An arginine in a loop, next to an aspartate, marks the site studied here on Immunity protein 50 of a polymorphic toxin system from Paenibacillus sp. CF384. The binder is a nanobody, numbered sequentially along its chain rather than by an antibody scheme. All structures and binding effects are model predictions, and experiments might disagree.

The target: MWVDCLDRNIFIKSLYREVPHLKDIRINGLSIKDEGNRVTLGFDMPYYAEFPPQKWSGLGYRLIFVEVDLFGIKELAIKSSKNTYRGDILIEKDDNHILNVKIEGAVNATIQAECGLIQRVSAY

The starting nanobody: QVQLVESGGGLVQVGGSLRLSCVVSGSSSDAILVGWYRQAPGKRREMVADITDDGSPEYAGSVKGRFTISRDNAKKTSYLQMNNVKPEDTGVYYCRLFRRGSYWGQGTQVTVSS

A model of the two together, with the target as the first chain:
Amino acid sequence: MWVDCLDRNIFIKSLYREVPHLKDIRINGLSIKDEGNRVTLGFDMPYYAEFPPQKWSGLGYRLIFVEVDLFGIKELAIKSSKNTYRGDILIEKDDNHILNVKIEGAVNATIQAECGLIQRVSAY
Amino acid sequence: QVQLVESGGGLVQVGGSLRLSCVVSGSSSDAILVGWYRQAPGKRREMVADITDDGSPEYAGSVKGRFTISRDNAKKTSYLQMNNVKPEDTGVYYCRLFRRGSYWGQGTQVTVSS
């Protein structure tokens, strides 16, 4: 699963019986920081939590926002012909433990990084 | 150059307590994430606990409520307080640091005996 490639994945894994694949999802943002050594990818999960924590009860939440930080960027390519981003996100590690992130859809991107972590998981 | 030195491992009886320390030496205390991992014989290395630079900890389910991670940025040190240890906690414990990449210590052995 894509989530197993990232550190700080325990909370998001608790929200679902199985963390869903990232197909046709809303991409909220893609930020390049630290002279290109850090990339932040923000997106919505395909559906709300199956097992939300009690502190979210009664607040009218319908969506889950996730922010992933990637570090030690080895390759970054982004190509887009639109300004409304939806697509599939694929995250995997290769045999050298390099993190490969691919976005396919209204925006196309390839990102190679040494590591990544889930920075934020929030409901809204 | 960044170096990580673990200490505090050893033999501990079931139900006992042990405190592991990881001292970071070198140029930076700017770690985004500091963590502890363990590897039991014949098993893959697994996350035990981690803590962000703003002090937000995360724990593996098998240790939650028994272990506490903390960091002292002034001393460039992270701690893993292990309480109510179980035989399953036996293994080599590794300190890990995330800063522009990741770094590992050489590990310290923890052995839980009955």
């Amino acid at each position: 699963m894509w989530v197993d490639c990232l550190d700080r994945n325990i909370f998001i894994k608790s929200l679902y019986r199985e963390v869903p694949h990232l197909k046709d999802i809303r991409i909220n943002g893609l930020s390049i920081k630290d002279e290109g050594n850090r990339v932040t990818l923000g997106f919505d999960m395909p559906y709300y939590a199956e097992f939300p924590p009690q502190k979210w009860s009664g607040l009218g939440y319908r969506l889950i926002f996730v922010e992933v930080d990637l570090f030690g960027i080895k390759e970054l390519a982004i190509k887009s012909s639109k300004n409304t981003y939806r697509g599939d996100i694929l995250i995997e590690k290769d045999d050298n433990h390099i993190l490969n992130v691919k976005i396919e859809g209204a925006v196309n991107a390839t990102i190679q990084a040494e590591c990544g972590l889930i920075q934020r998981v929030s409901a809204y | 150059q960044v170096q990580l030195v673990e200490s505090g491992g050893g033999l501990v009886q079931v139900g006992g307590s042990l405190r592991l320390s990881c001292v970071v030496s070198g140029s930076s205390s700017d770690a985004i994430l500091v963590g502890w991992y363990r590897q039991a014989p014949g098993k893959r290395r697994e996350m035990v606990a981690d803590i962000t630079d703003d002090g937000s900890p995360e724990y593996a389910g098998s240790v939650k409520g028994r272990f506490t991670i903390s960091r002292d940025n002034a001393k460039k040190t992270s701690y893993l307080q292990m309480n109510n240890v179980k035989p399953e906690d036996t293994g080599v414990y590794y300190c890990r640091l995330f800063r522009r990449g990741s770094y590992w210590g050489q590990g310290t052995q923890v052995t839980v005996s009955s």

Each candidate is compared with the parent sequence, the best design so far. Substituted residues are always the nanobody's, and the residues they touch are the target's.

What does Gly101→Arg do in CDR3? The glycine only grazes Glu114 and Cys115. The substitution is predicted to be tolerated, with no real gain, and is not kept. The arginine brushes Glu114 without forming a salt bridge.

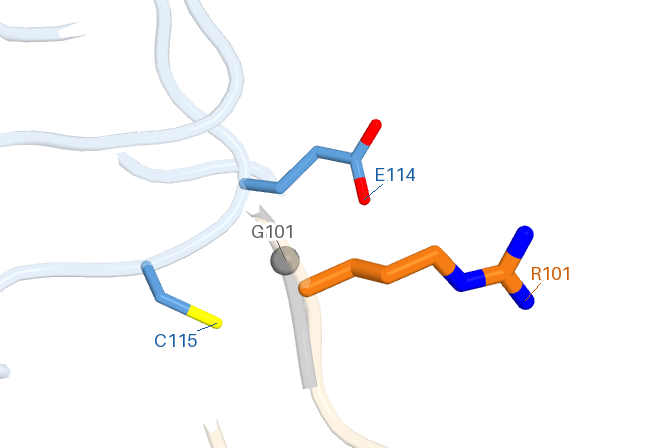
Gly101→Arg near Glu114 and Cys115, with the old side chain gray, the new one orange and target residues blue. Here and below, any dashes link polar atoms that lie close in one sampled model; some don't hold up in repeat predictions, and the text doesn't count them.

How does CDR2 take Asp50→Tyr + Tyr59→Leu? Asp50 forms a salt bridge with Arg8, while Tyr59 lightly touches Ile10. Predicted affinity falls, and the parent stays. The candidate cannot be placed reliably on the target. Losing the charge pair is a plausible cause, though either substitution could be responsible.

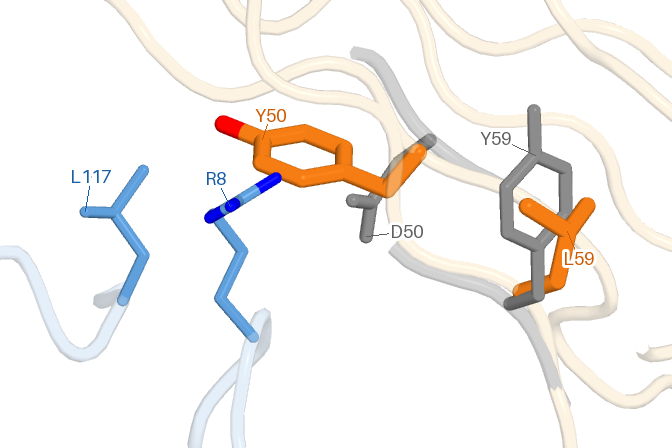
Asp50→Tyr + Tyr59→Leu laid onto the parent's pose, near Arg8 and Leu117.

What comes of Asp30→Ser + Phe98→Tyr + Arg99→Trp? Phe98 in CDR3 rests against Asp7 and Cys115, and the other two have no lasting contact. The set is predicted to be advantageous and becomes the parent sequence. Tyr98 hydrogen-bonds to Asp7 and extends its packing to Phe71 and Leu117, while Ser30 and Trp99 still make no stable contact. A hydroxyl-tipped ring seems suited to a greasy patch edged by an acid, but its contribution is not isolated.

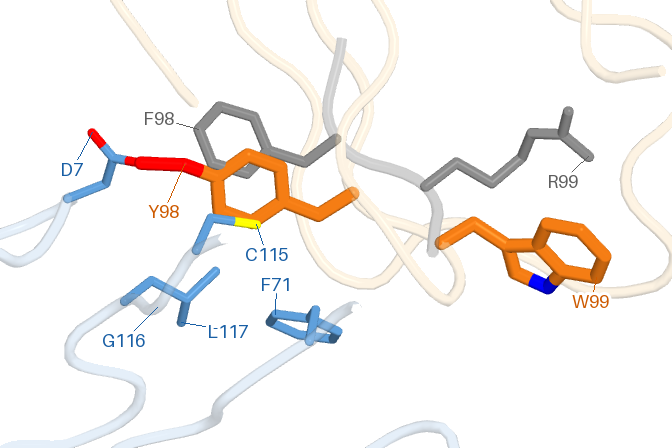
Phe98→Tyr + Arg99→Trp with Asp7, Phe71, Cys115, Gly116 and Leu117.

What about Thr52→Phe in CDR2? The threonine lies against Arg8. Predicted affinity is essentially unchanged, so the parent stands. The ring reaches Gln119 as well as Arg8, to no evident benefit.

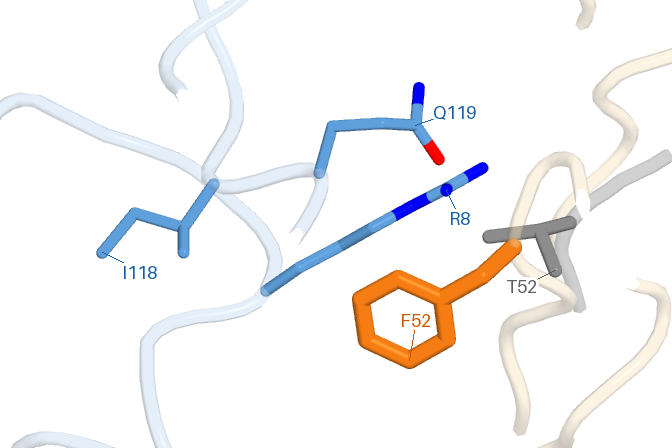
Thr52→Phe beside Arg8, Ile118 and Gln119.

How does Ser56→Gln + Arg100→Thr fare? Ser56 has no steady partner in this parent. Arg100 in CDR3 forms salt bridges with Asp34 and Glu35, leans on Asn37 and shares a backbone hydrogen bond with Gly72. The pair is predicted to weaken binding and is dropped. Gln56 finds no partner, and Thr100 keeps only the Asn37 and Gly72 contacts. The missing salt bridges are the likeliest cost, even though the nanobody's Trp99 now hydrogen-bonds to Asp34.

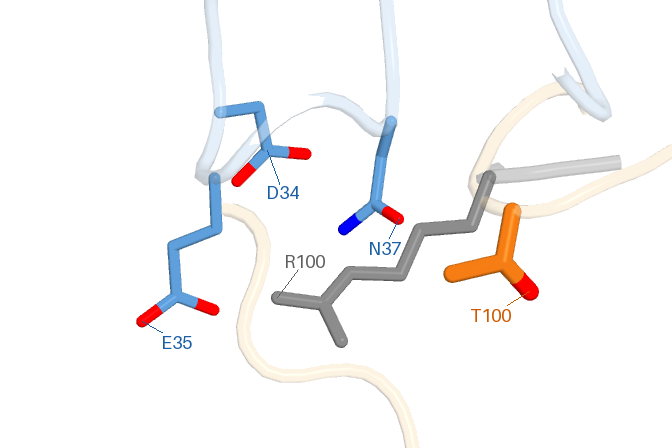
Arg100→Thr near Asp34, Glu35 and Asn37.

And Ile32→Lys + Arg100→Ile? Ile32 in CDR1 makes no consistent contact here, while Arg100 pairs with Asp34 and Glu35. Predicted affinity is much lower, and the parent remains. The salt bridges vanish again, and Lys32, while touching Phe71, brings its positive charge close to Arg38. Repulsion may compound the lost attraction.

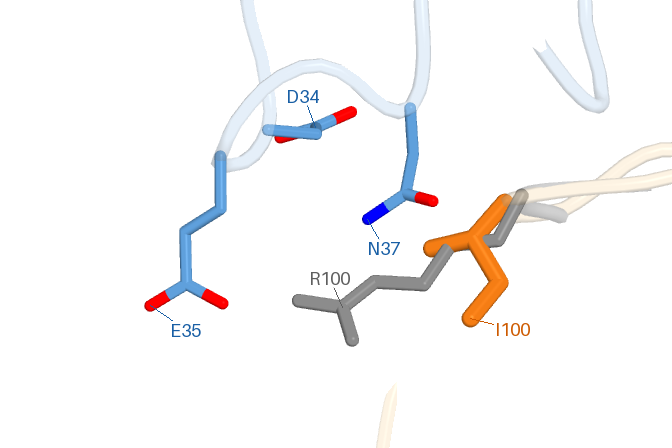
Arg100→Ile near Asp34, Glu35 and Asn37.

What follows from Leu33→Ser + Ile51→Val? Both residues, in CDR1 and CDR2 respectively, only skim Arg8. Predicted affinity rises, and this candidate takes over as the parent. Ser33 hydrogen-bonds to Gln119, the nanobody's Thr52 settles against that same glutamine, and Val51 remains peripheral. A small polar residue may serve better than an underused leucine, although the two substitutions share the credit.

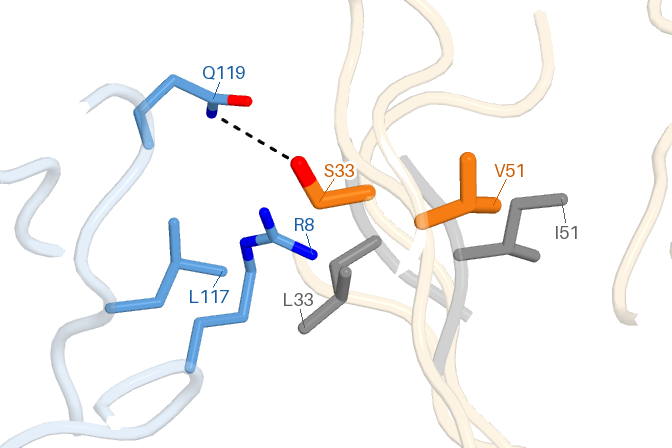
Leu33→Ser + Ile51→Val with Arg8, Leu117 and Gln119.

Where does Thr52→Ile lead? The threonine now sits against both Arg8 and Gln119. This substitution is predicted to be severely damaging and is discarded. Isoleucine makes only glancing contact with either, and the nanobody's Ser56 loses a backbone hydrogen bond to Arg8. Phenylalanine was tolerated in an earlier parent, so bulk or greasiness alone is a poor explanation. The fit may depend on shape and on the new arrangement around Gln119.

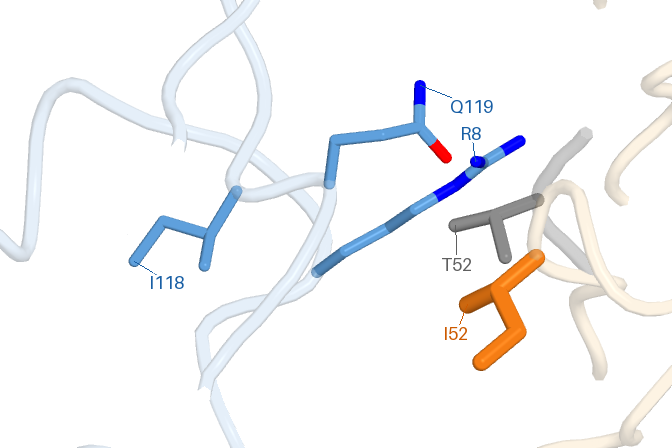
Thr52→Ile beside Arg8, Ile118 and Gln119.

What happens with Tyr98→Val + Arg100→Lys? Tyr98 bonds to Asp7 and covers Phe71, Cys115 and Leu117, while Arg100 engages Asp34 and Glu35. Predicted affinity falls steeply, leaving the parent in place. No trustworthy binding pose emerges. Lysine preserves the charge, so suspicion leans toward the lost ring, but the effects cannot be separated.

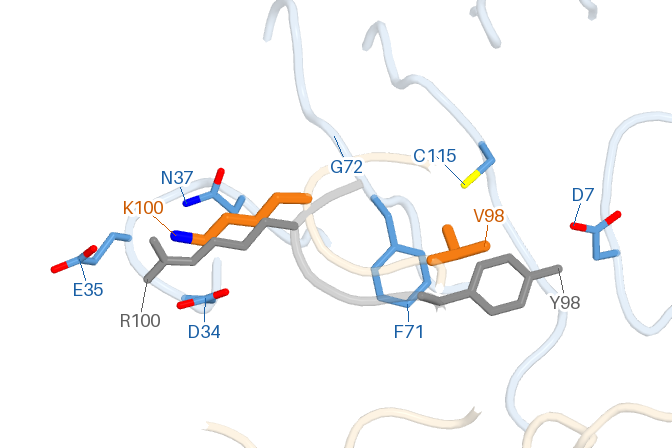
Tyr98→Val + Arg100→Lys laid onto the parent's pose, near Asp7, Asp34, Glu35, Asn37, Phe71, Gly72 and Cys115.

What about Tyr98→Asp on its own? The tyrosine spans Asp7 and the neighboring hydrophobic patch. The change is predicted to be very harmful and is rejected. Again the binding pose is uncertain. Aspartate is probably too short and polar to cover the patch, and it would bring a negative charge toward Asp7.

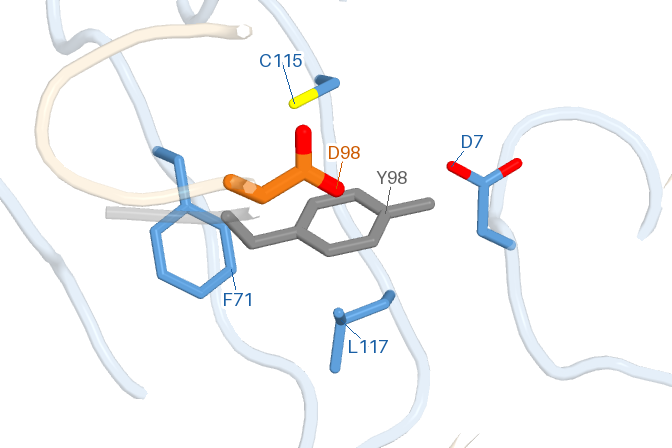
Tyr98→Asp laid onto the parent's pose, near Asp7, Phe71, Cys115 and Leu117.

What does Ala31→Ser + Gly101→Arg bring? Ala31 in CDR1 has no regular partner, and Gly101 brushes Phe71, Gly72 and Glu114. Together they are predicted to strengthen binding, and both are carried forward. Ser31 gains no contact, but Arg101 now packs against Glu114 and forms a salt bridge with it. The same arginine offered no predicted gain in the starting design, so it may need the intervening substitutions, or Ser31, to position it.

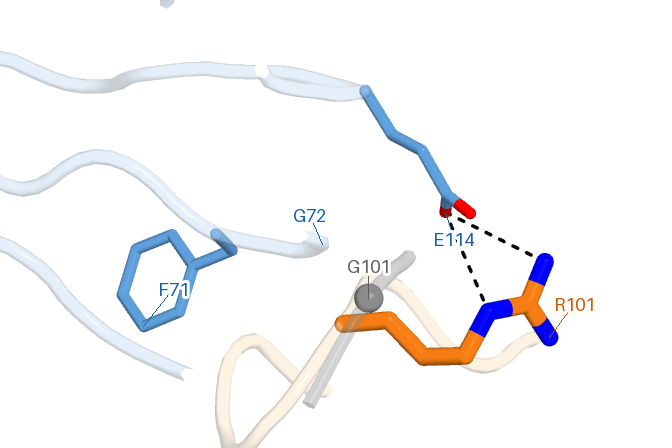
Gly101→Arg with Phe71, Gly72 and Glu114.

How does Tyr98→Arg compare? The tyrosine still donates its hydrogen bond to Asp7 while lying on the hydrophobic patch. Predicted affinity is far lower, so Tyr98 stays. Arginine touches the same residues and forms a salt bridge with Asp7, but it also approaches the positive Arg8, and CDR2 loses hydrogen bonds to Arg8 and Gln119. A neutral ring appears to suit this mixed-charge spot better than either charge.

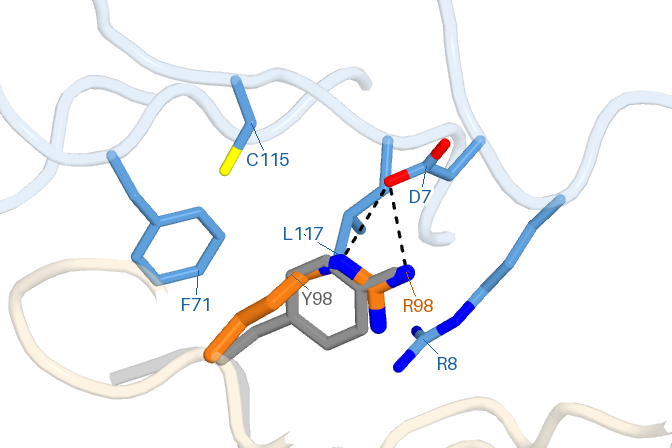
Tyr98→Arg among Asp7, Arg8, Phe71, Cys115 and Leu117.

What is the effect of Ser102→Thr in CDR3? The serine is at the fringe of Glu114 and Cys115. The substitution is predicted to be harmful and is left behind. Threonine packs against Cys115, so the contacts offer no explanation for the loss.

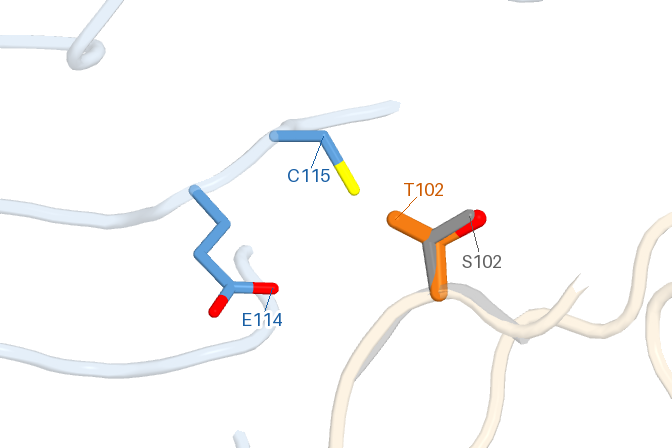
Ser102→Thr beside Glu114 and Cys115.

How does Asp50→Glu play out? The aspartate lies against Arg8 and forms a salt bridge with it. Predicted affinity is higher, making this the new parent sequence. Glutamate trades the salt bridge for a hydrogen bond to the Arg8 backbone, still packing on that residue, and it comes near the like-charged Asp7. Elsewhere in CDR2, Asp54 gains contacts with Gln119 and Arg120, and Glu58 bonds to the Asn9 backbone. The longer side chain may let the whole loop seat better.

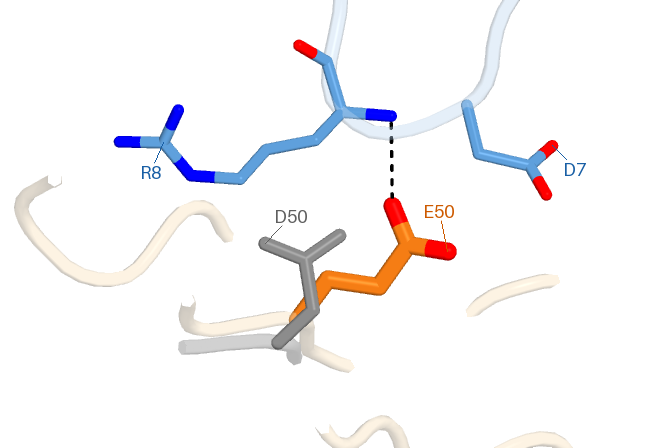
Asp50→Glu next to Asp7 and Arg8.

What of Glu50→Tyr + Val51→Ile? Glu50 holds the Arg8 backbone, while Val51 has only a faint contact with that arginine. The pair is predicted to weaken binding greatly and is not adopted. Tyr50 rests on Arg8 without the hydrogen bond, Ile51 loses touch, and the nanobody's Ser33 and Thr52 give up their bonds to Gln119. Both candidates with Tyr50 fare poorly, hinting that this position prefers an acid, though each carries another substitution.

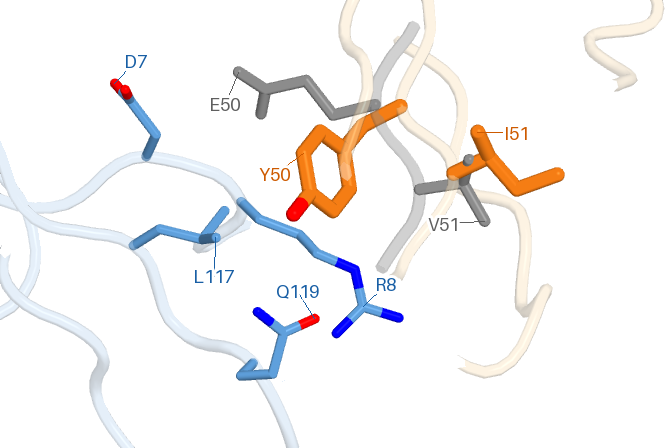
Glu50→Tyr + Val51→Ile with Asp7, Arg8, Leu117 and Gln119.

What results from Asp54→Asn + Arg96→Gln? Asp54 bonds to Gln119 through its backbone and packs on Arg120, close to the like-charged Glu67. Arg96 in CDR3 forms a salt bridge with Asp7. Predicted affinity falls sharply, and the parent is retained. Asn54 keeps the backbone bond but leaves Arg120, and Gln96 hardly reaches Asp7. Any relief from repulsion by Glu67 seems outweighed by these losses.

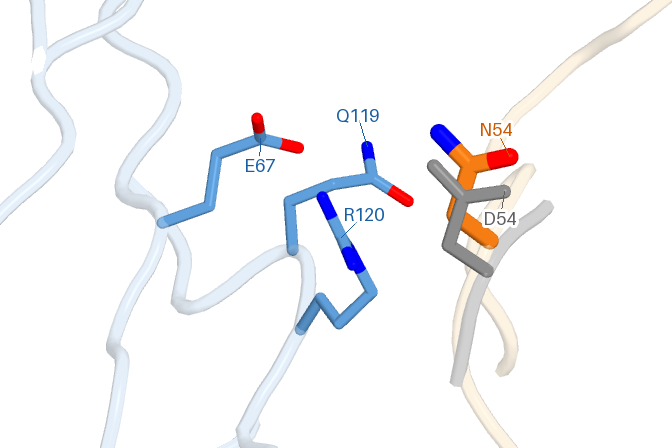
Asp54→Asn near Glu67, Gln119 and Arg120.

And what does Glu58→Gln do in CDR2? The glutamate packs on Arg8, Ile10 and Phe11 and hydrogen-bonds to the backbone of Asn9, Ile10 and Phe11. The swap is predicted to be highly damaging and is set aside. Glutamine keeps the packing but drops the Asn9 bond, and the nanobody's Asp53 and Asp54 lose their backbone bonds to Gln119. A carboxylate can accept hydrogen bonds on both oxygens, which probably suits this run of backbone better than an amide.

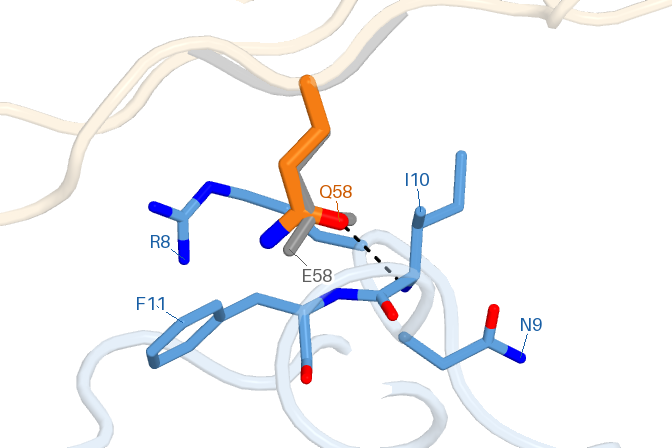
Glu58→Gln against Arg8, Asn9, Ile10 and Phe11.

The best design overall is the candidate that introduces Asp50→Glu. It also carries Ser30, Ser31, Ser33, Val51, Tyr98, Trp99 and Arg101. Its interface is modelled with confidence, and its predicted affinity is far higher than that of the starting nanobody.

Its sequence: QVQLVESGGGLVQVGGSLRLSCVVSGSSSSSISVGWYRQAPGKRREMVAEVTDDGSPEYAGSVKGRFTISRDNAKKTSYLQMNNVKPEDTGVYYCRLYWRRSYWGQGTQVTVSS

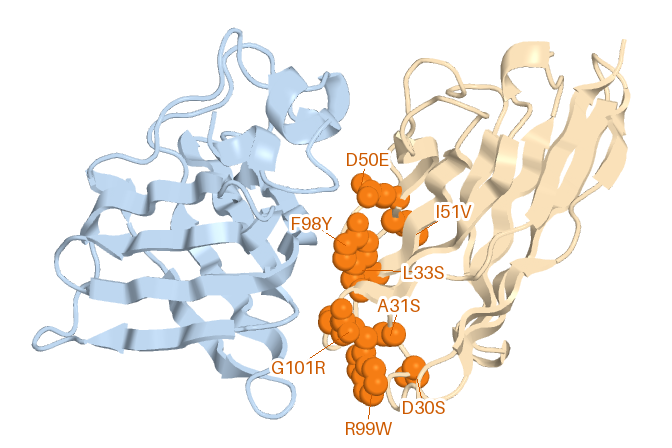
The final complex, with the target pale blue, the nanobody pale orange and side chains that differ from the start as orange spheres.

For this target, the predictions most clearly favor a tyrosine at nanobody position 98, bonding to Asp7 while covering Phe71, Cys115 and Leu117, and glutamates at 50 and 58 to grip the backbone from Arg8 to Phe11. They also favor small hydroxyl-bearing residues at 33 and 52 beside Gln119. With less certainty, since the evidence comes from combined substitutions, they favor arginines at 96, 100 and 101, facing Asp7, the Asp34 and Glu35 pair, and Glu114 respectively.

The predictions argue against a charged or small residue at 98, an amide at 58, isoleucine at 52 and threonine at 102. More tentatively, they also disfavor tyrosine at 50 and a positive charge at 32, near the target's Arg38.